Changing a nanobody against coactosin-like protein

The starting design is a nanobody modelled against coactosin-like protein from Mytilus. Residues are numbered sequentially along each chain, not by an antibody scheme.

Target: MEFTGFRKIAILDDQEAVTIAYKDVRDDHTDTKWLLLKYSAENKIVLHWTGSDCGKFFAKFTDKVRLFAFIRLDFEEKGPETIKRTKFVLLSWIGQDVANEKRQRVHGDRECIKSVIKDYDCELCLYEETGIDEKLILQKVEEAETK

Starting binder: DVQLVESGGGLVQAGGSLRLSCAASGFAISDGGSYWGRQAPGKGREWVSGIGQSARNTAYASSVKGRFTISRDNAKNTLYLQMNNLKPEDTALYYCVKSYIKESEDDDTGGYYYYWGQGTQVTVSS

Predicted structure:
Amino acid sequence: MEFTGFRKIAILDDQEAVTIAYKDVRDDHTDTKWLLLKYSAENKIVLHWTGSDCGKFFAKFTDKVRLFAFIRLDFEEKGPETIKRTKFVLLSWIGQDVANEKRQRVHGDRECIKSVIKDYDCELCLYEETGIDEKLILQKVEEAETK
Amino acid sequence: DVQLVESGGGLVQAGGSLRLSCAASGFAISDGGSYWGRQAPGKGREWVSGIGQSARNTAYASSVKGRFTISRDNAKNTLYLQMNNLKPEDTALYYCVKSYIKESEDDDTGGYYYYWGQGTQVTVSS
């Protein structure tokens, strides 16, 4: 066997579970607001968590992990008429303590996630943030929309 | 500890019905999604049906769609699979599945587990 130096991309190990979680987040009639995916091994990404509690959601975003999230944001547009809007965000998170070789994998590996999570309004990549909260996400969404 | 105990299998004539149960302990069955799998003799494992955290969204393998219905009773902490119009090719060991990632502060160094019970045998005679 010869070593060629090329590298296997990650697989989404539980695609059916992720598909169902994705439907829950998109479904207006559920309380599910987010889903988290996490590396479980070098080449595997799996469904880690789903929920509606923002505190539990943000607590998962530590300096030591790589995460992917699909997030439902419900908000009202300000103006003469109040209009309710929903935005769906695909988020990649790389904690600031994550080693460089693992950081470099995220861009390529996230393609396996997009085979299931196909419809989103905004893609955010947070690689050097020291923390995450709703303010930061909303700020980044606004920045992406005003280019 | 997560524990899953399946029941409700048996021998049934083709065209018949069975309802499988999966009693969960050590976690709430509503905590995330769950699914049923099966393994026929001499064959690999097959994903059969899944249900999301909300219990509103479900999915089915093409081979069982329209005949099987997944459901969940949160008060009993139990997952169900109603199987109608059973065929001989549905003969298999049926098991419920929960995936679990051990909580870890470190990236990709924690264990990843699939938990399933011992299964319940379904045998469909022609």

The binder's CDR2 lies against a target helix bearing Ile20, Lys23 and Asp24, and the following loop bearing Asp27. Its acidic CDR3 forms salt bridges with target Lys60, Lys64, Arg66 and Lys102, while framework Trp47 rests on target Glu16.

All structures, and all verdicts on whether binding rises, falls or holds, are computed rather than measured. Each round is compared with the baseline, the best design so far.

Round 1. In CDR3, Asp106 only grazes target Lys38, Lys64 and Val65. Is the predicted effect of D106I on affinity enhancing, neutral or detrimental?

Result: Enhancing, and D106I enters the baseline. Ile106 lightly touches target His48 and Val65. Binder Asp107 and Asp108 gain backbone hydrogen bonds to target Lys38, and a hydrogen bond to the target's Arg66 backbone passes from Asp107 to Asp108. A nonpolar side chain may help this acidic loop settle differently.

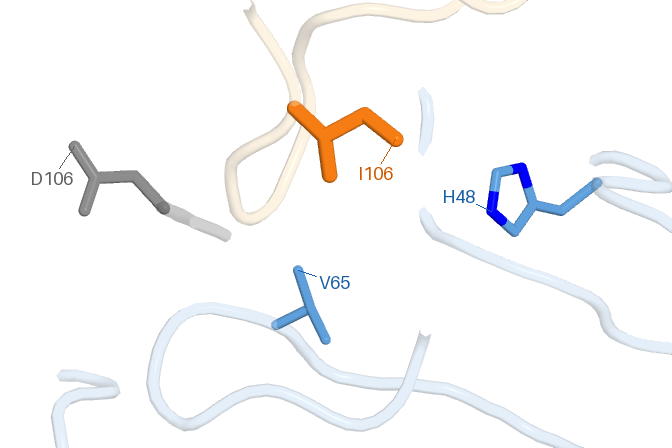
D106I near target His48 and Val65, with the old binder overlaid on the new pose (old side chain gray, new orange, target residues blue). Throughout, dashed lines are the polar contacts of just the one model drawn; the discussion ignores those that don't recur across predictions.

Round 2. Tyr112 in CDR3 packs against target Val46 and hydrogen-bonds to Asp14 and the Leu47 backbone. With Y112F, would the binder be expected to hold on more firmly?

Result: No, less firmly, so the baseline stands. Phe112 merely brushes target Leu47 and His48. The likely cost is keeping a bulky ring without the hydroxyl that anchored it.

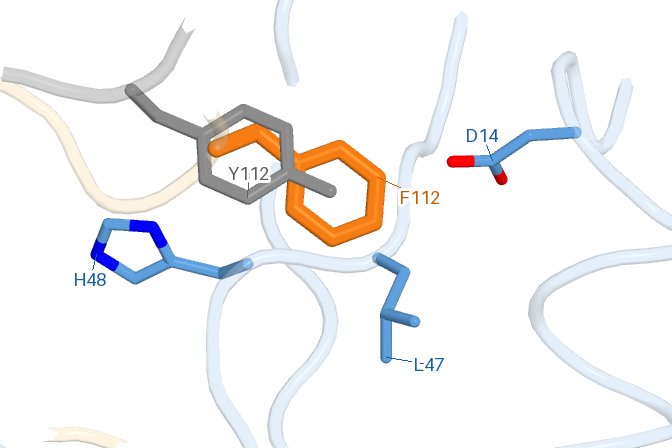
Y112F with target Asp14, Leu47 and His48, the old binder overlaid on the new pose.

Round 3. Asn57 in CDR2 lies against target Lys23 and Asp24 and hydrogen-bonds to Asp24 and Asp27. Asp107 in CDR3 bonds through its backbone to target Lys38. Is N57D with D107G likely to strengthen binding in the model?

Result: No, predicted binding is far weaker, and no reliable pose emerges. Asp57 would face two target carboxylates, and glycine could loosen CDR3; either might be responsible.

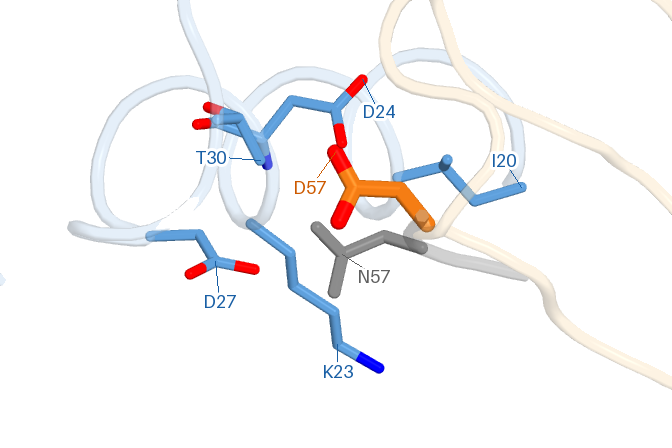
N57D overlaid on the earlier pose, near target Lys23, Asp24 and Asp27.

Round 4. In CDR2, Ser54 hydrogen-bonds to target Asp24 and touches Thr30, while Ala59 rests on target Ile20. How would you classify the computed effect of S54H with A59M?

Result: Strongly detrimental. Met59 reaches target Glu16, Thr19 and Ile20, but His54 keeps only the Thr30 contact. Losing the bonds to Asp24 plausibly outweighs the added packing, though neither change is tested alone.

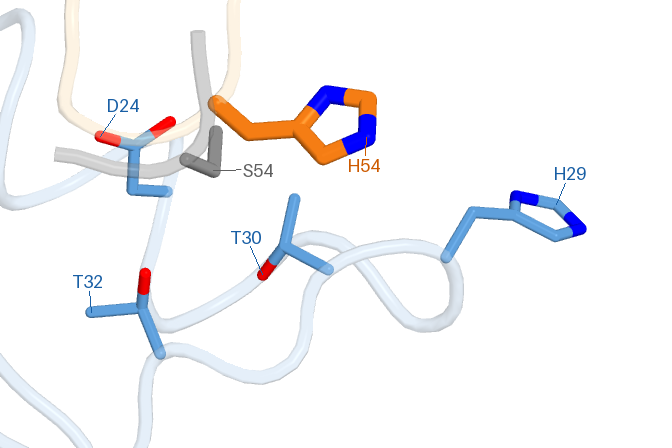
S54H beside target Asp24, His29, Thr30 and Thr32.

Round 5. Gln53 in CDR2 bonds to target Asp24 and Thr32 and packs against Thr50. Thr109 in CDR3 lies on target Tyr39, Ser40 and Ala41. Would Q53S with T109F give a firmer predicted hold?

Result: No, a much weaker one. Ser53 still bonds to target Asp24 and Thr32 but leaves Thr50, and binder Ser54 loses a bond to Asp24. Phe109 sits against target Ala41, Glu42 and Lys102. Both loops may be disturbed, so the blame cannot be assigned.

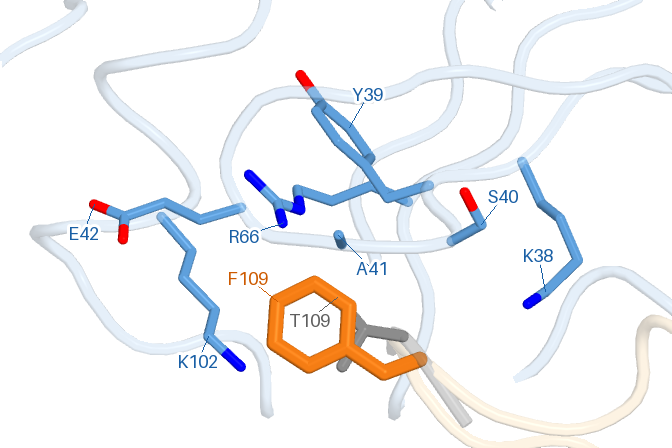
T109F among target Tyr39, Ser40, Ala41, Glu42 and Lys102.

Round 6. Tyr114 in CDR3 hydrogen-bonds to target Asp14. Is Y114D predicted to strengthen binding?

Result: No, it is predicted to weaken it greatly, and the model cannot place the binder with confidence. In this pose, the change would replace a hydrogen-bond donor with a negative charge near an aspartate, probably causing repulsion.

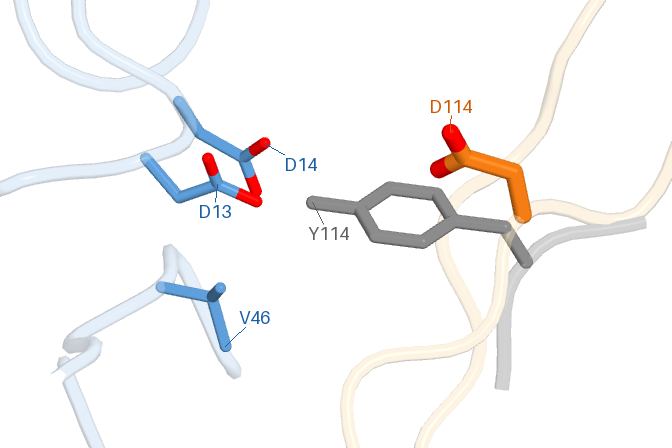
Y114D overlaid on the earlier pose, near target Asp13, Asp14 and Val46.

Round 7. In CDR3, Asp108 forms salt bridges with target Arg66 and Lys102, and Thr109 covers target Tyr39, Ser40 and Ala41. Is D108S with T109A computed to be enhancing, neutral or detrimental?

Result: Severely detrimental, with no dependable pose. Serine cannot form salt bridges and alanine offers less packing surface, so both changes may contribute.

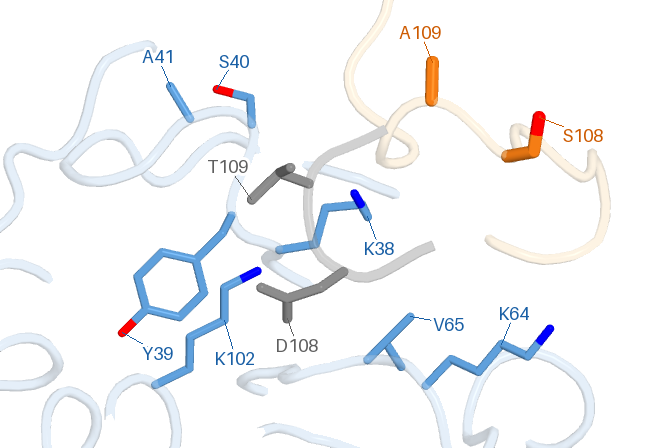
D108S and T109A overlaid on the earlier pose, near target Tyr39, Ser40, Ala41 and Lys102.

Round 8. Gly50 in CDR2 makes only faint contact with target Ile20. Would G50F make the modelled grip firmer?

Result: No, less firm. Phe50 packs against target Ala17 and Ile20, but binder Asn57 trades its packing on Asp24 for Ile20. The ring may crowd CDR2 out of position despite adding contact.

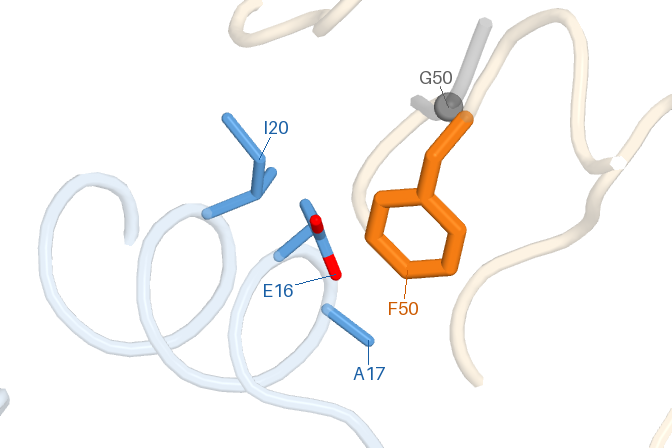
G50F against target Glu16, Ala17 and Ile20.

Round 9. Thr109 in CDR3 still rests on target Tyr39, Ser40 and Ala41. Is T109S likely to improve predicted binding?

Result: No, it is about neutral, and the baseline keeps threonine. Ser109 skims the same residues and target Lys38, while binder Asp108 loses its backbone bond to Lys38. The threonine methyl appears to matter little.

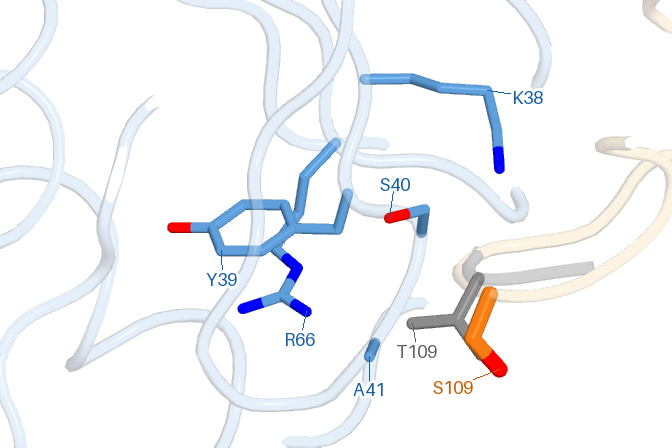
T109S beside target Lys38, Tyr39, Ser40 and Ala41.

Round 10. Ala59 in CDR2 touches target Ile20, and Tyr112 in CDR3 contacts target Asp14, Val46 and Leu47. How would you classify the predicted effect of A59L with Y112I?

Result: Enhancing, and both join the baseline. Leu59 spreads across target Glu16, Thr19 and Ile20. Ile112 keeps the Val46 packing without tyrosine's hydrogen bonds, so those bonds are not indispensable. Better coverage of the helix could explain the gain, but the pair is not separated.

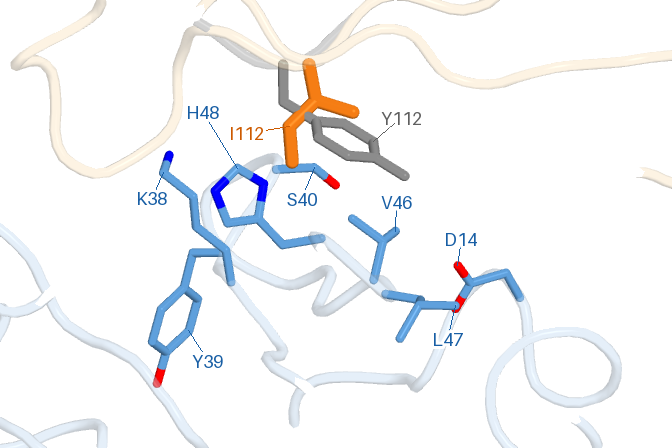
Y112I with target Asp14, Val46, Leu47 and His48.

Round 11. Gly50 in CDR2 lies just within reach of target Ile20. With G50R, would the binder be expected to hold more firmly?

Result: No, far less firmly, and no trustworthy pose is found. Phenylalanine also fared worse here, suggesting little room for bulk, and burying a charge would add a further cost.

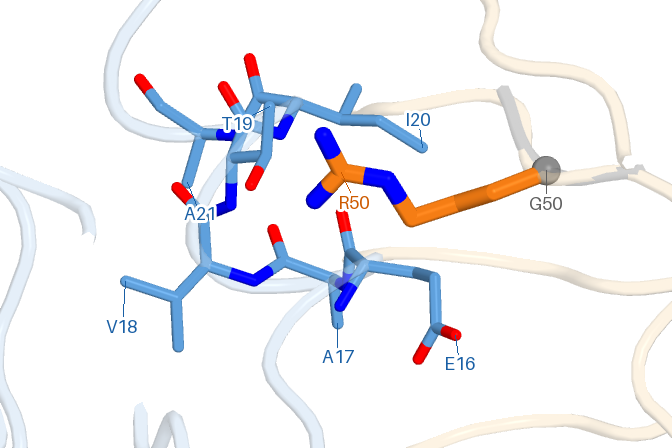
G50R overlaid on the earlier pose, near target Glu16, Ala17 and Ile20.

Round 12. Leu59 in CDR2 packs against target Glu16, Thr19 and Ile20. Is L59Q likely to strengthen computed binding?

Result: No, it weakens it sharply. Gln59 retains only Ile20. A polar amide probably suits this patch of helix less well than leucine's branched hydrocarbon.

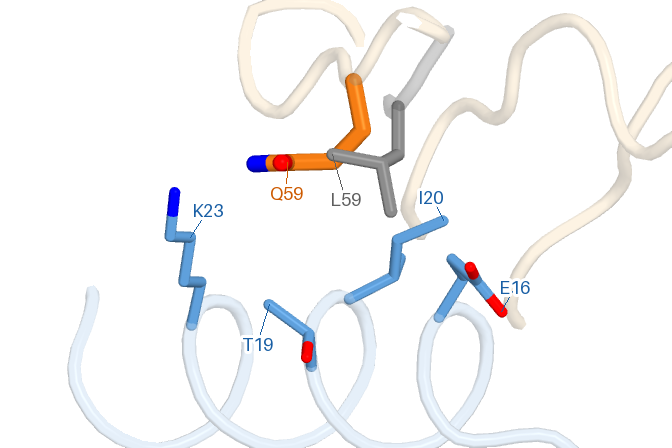
L59Q beside target Glu16, Thr19, Ile20 and Lys23.

Round 13. Leu59 again starts on target Glu16, Thr19 and Ile20. Is the predicted effect of L59F enhancing, neutral or detrimental?

Result: Strongly detrimental. Phe59 keeps Glu16 and Ile20 but misses Thr19. Binder Ile112 leaves target Val46, although Tyr35 and Tyr113 gain contacts elsewhere. Shape seems to matter here as well as hydrophobicity.

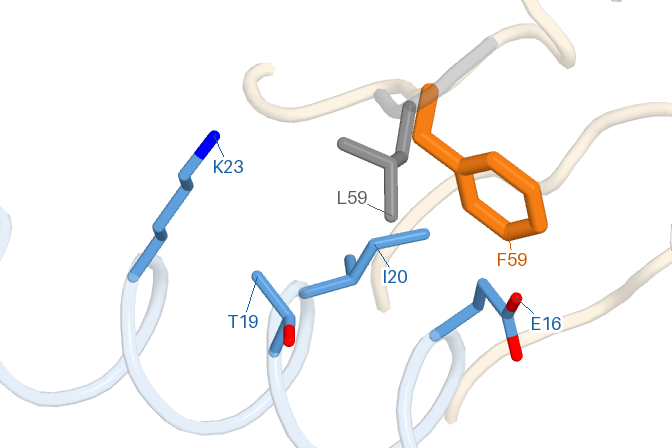
L59F beside target Glu16, Thr19, Ile20 and Lys23.

Round 14. Asn57 in CDR2 hydrogen-bonds to target Asp24 and Asp27, while Ile106 in CDR3 now just brushes target Lys64. Would N57M with I106D tighten the predicted hold?

Result: No, it loosens it greatly, leaving no credible pose. Methionine cannot reproduce the amide's hydrogen bonds, and I106D undoes the gain of round 1. Both may hurt.

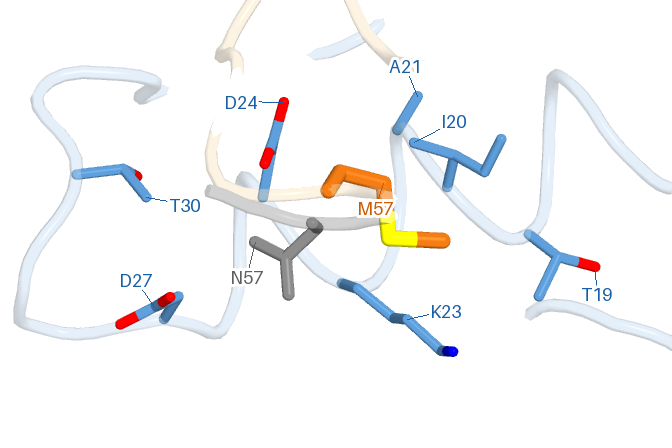
N57M overlaid on the earlier pose, near target Lys23, Asp24 and Asp27.

Round 15. In the current baseline, neither Ser104 nor Tyr114 in CDR3 touches the target consistently. Is S104I with Y114D expected to strengthen binding?

Result: Yes, and both are carried forward. The pose shifts, with Ile104 grazing target His48 and Trp49 and Asp114 making no lasting contact. Binder Gln53 gains contacts with target Thr30, Asp31 and Thr32, while Ser54 loses a bond to Asp24.

Y114D may be tolerated now because Tyr114 had already lost the Asp14 bond it held in round 6. The new residues' sparse contacts do not explain the gain, which may come from the shift.

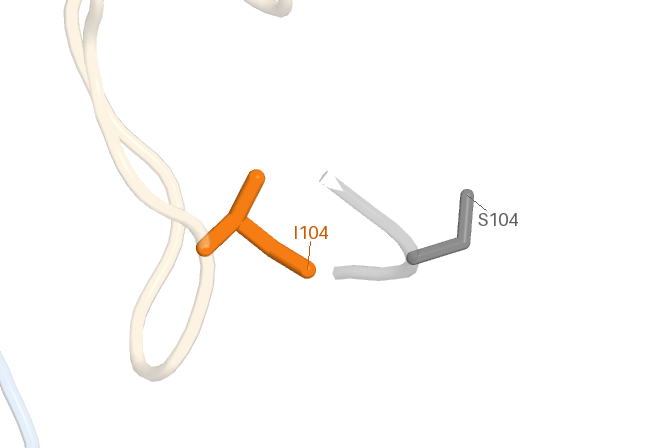
S104I with the old binder overlaid on the new pose and no target residue close enough to draw.

Round 16. Ile106 in CDR3 now packs against target Leu47 and His48, and its backbone hydrogen-bonds to His48. How would you classify the computed effect of I106S?

Result: Strongly detrimental, so isoleucine stays. The pose moves again, and Ser106 only grazes target Val65. Isoleucine's nonpolar bulk probably holds the loop against the strand, allowing the backbone bonds to form.

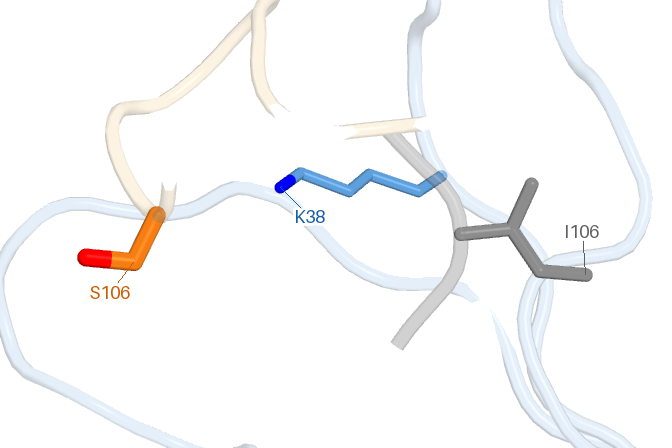
I106S with target Lys38, the old binder overlaid on the new pose.

The best design is the one from round 15, carrying A59L, S104I, D106I, Y112I and Y114D. It is predicted to bind far better than the start, with a confidently modelled interface.

Final binder: DVQLVESGGGLVQAGGSLRLSCAASGFAISDGGSYWGRQAPGKGREWVSGIGQSARNTLYASSVKGRFTISRDNAKNTLYLQMNNLKPEDTALYYCVKSYIKEIEIDDTGGIYDYWGQGTQVTVSS

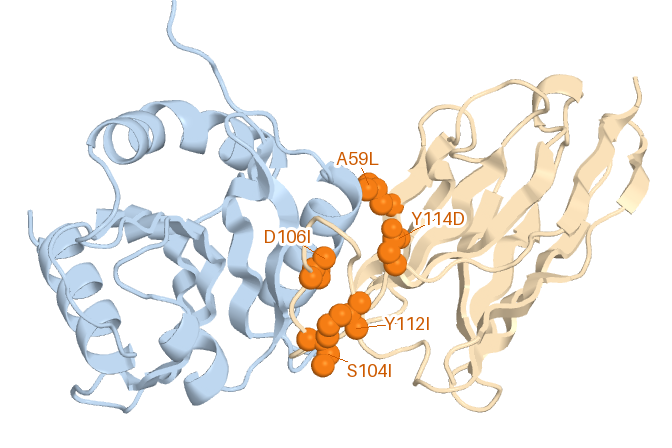
The whole final complex, target pale blue and binder pale orange, with side chains that differ from the start as orange spheres.

On the target's helix and adjoining loop, the predictions favor a branched aliphatic side chain, Leu59, over target Glu16, Thr19 and Ile20. They also favor neutral hydrogen-bonding residues, Gln53, Ser54 and Asn57, facing target Asp24, Asp27 and Asp31, though these were only changed in pairs with other positions. Binder Arg56 and Lys102 add salt bridges to target Asp27 and Asp31.

Along the target strand from Leu47 to Gly51, they favor nonpolar Ile106, with backbone hydrogen bonds from it and binder Glu103. Binder Tyr100 spans helix and strand, while Glu105 and Asp108 pair with target Lys60 and Lys38.

The predictions argue against bulk at binder position 50, glutamine or phenylalanine at 59, small polar residues at 106 and, more tentatively, acids facing the target's aspartates. They favor judging each change in its current pose, since added contact alone does not ensure a gain.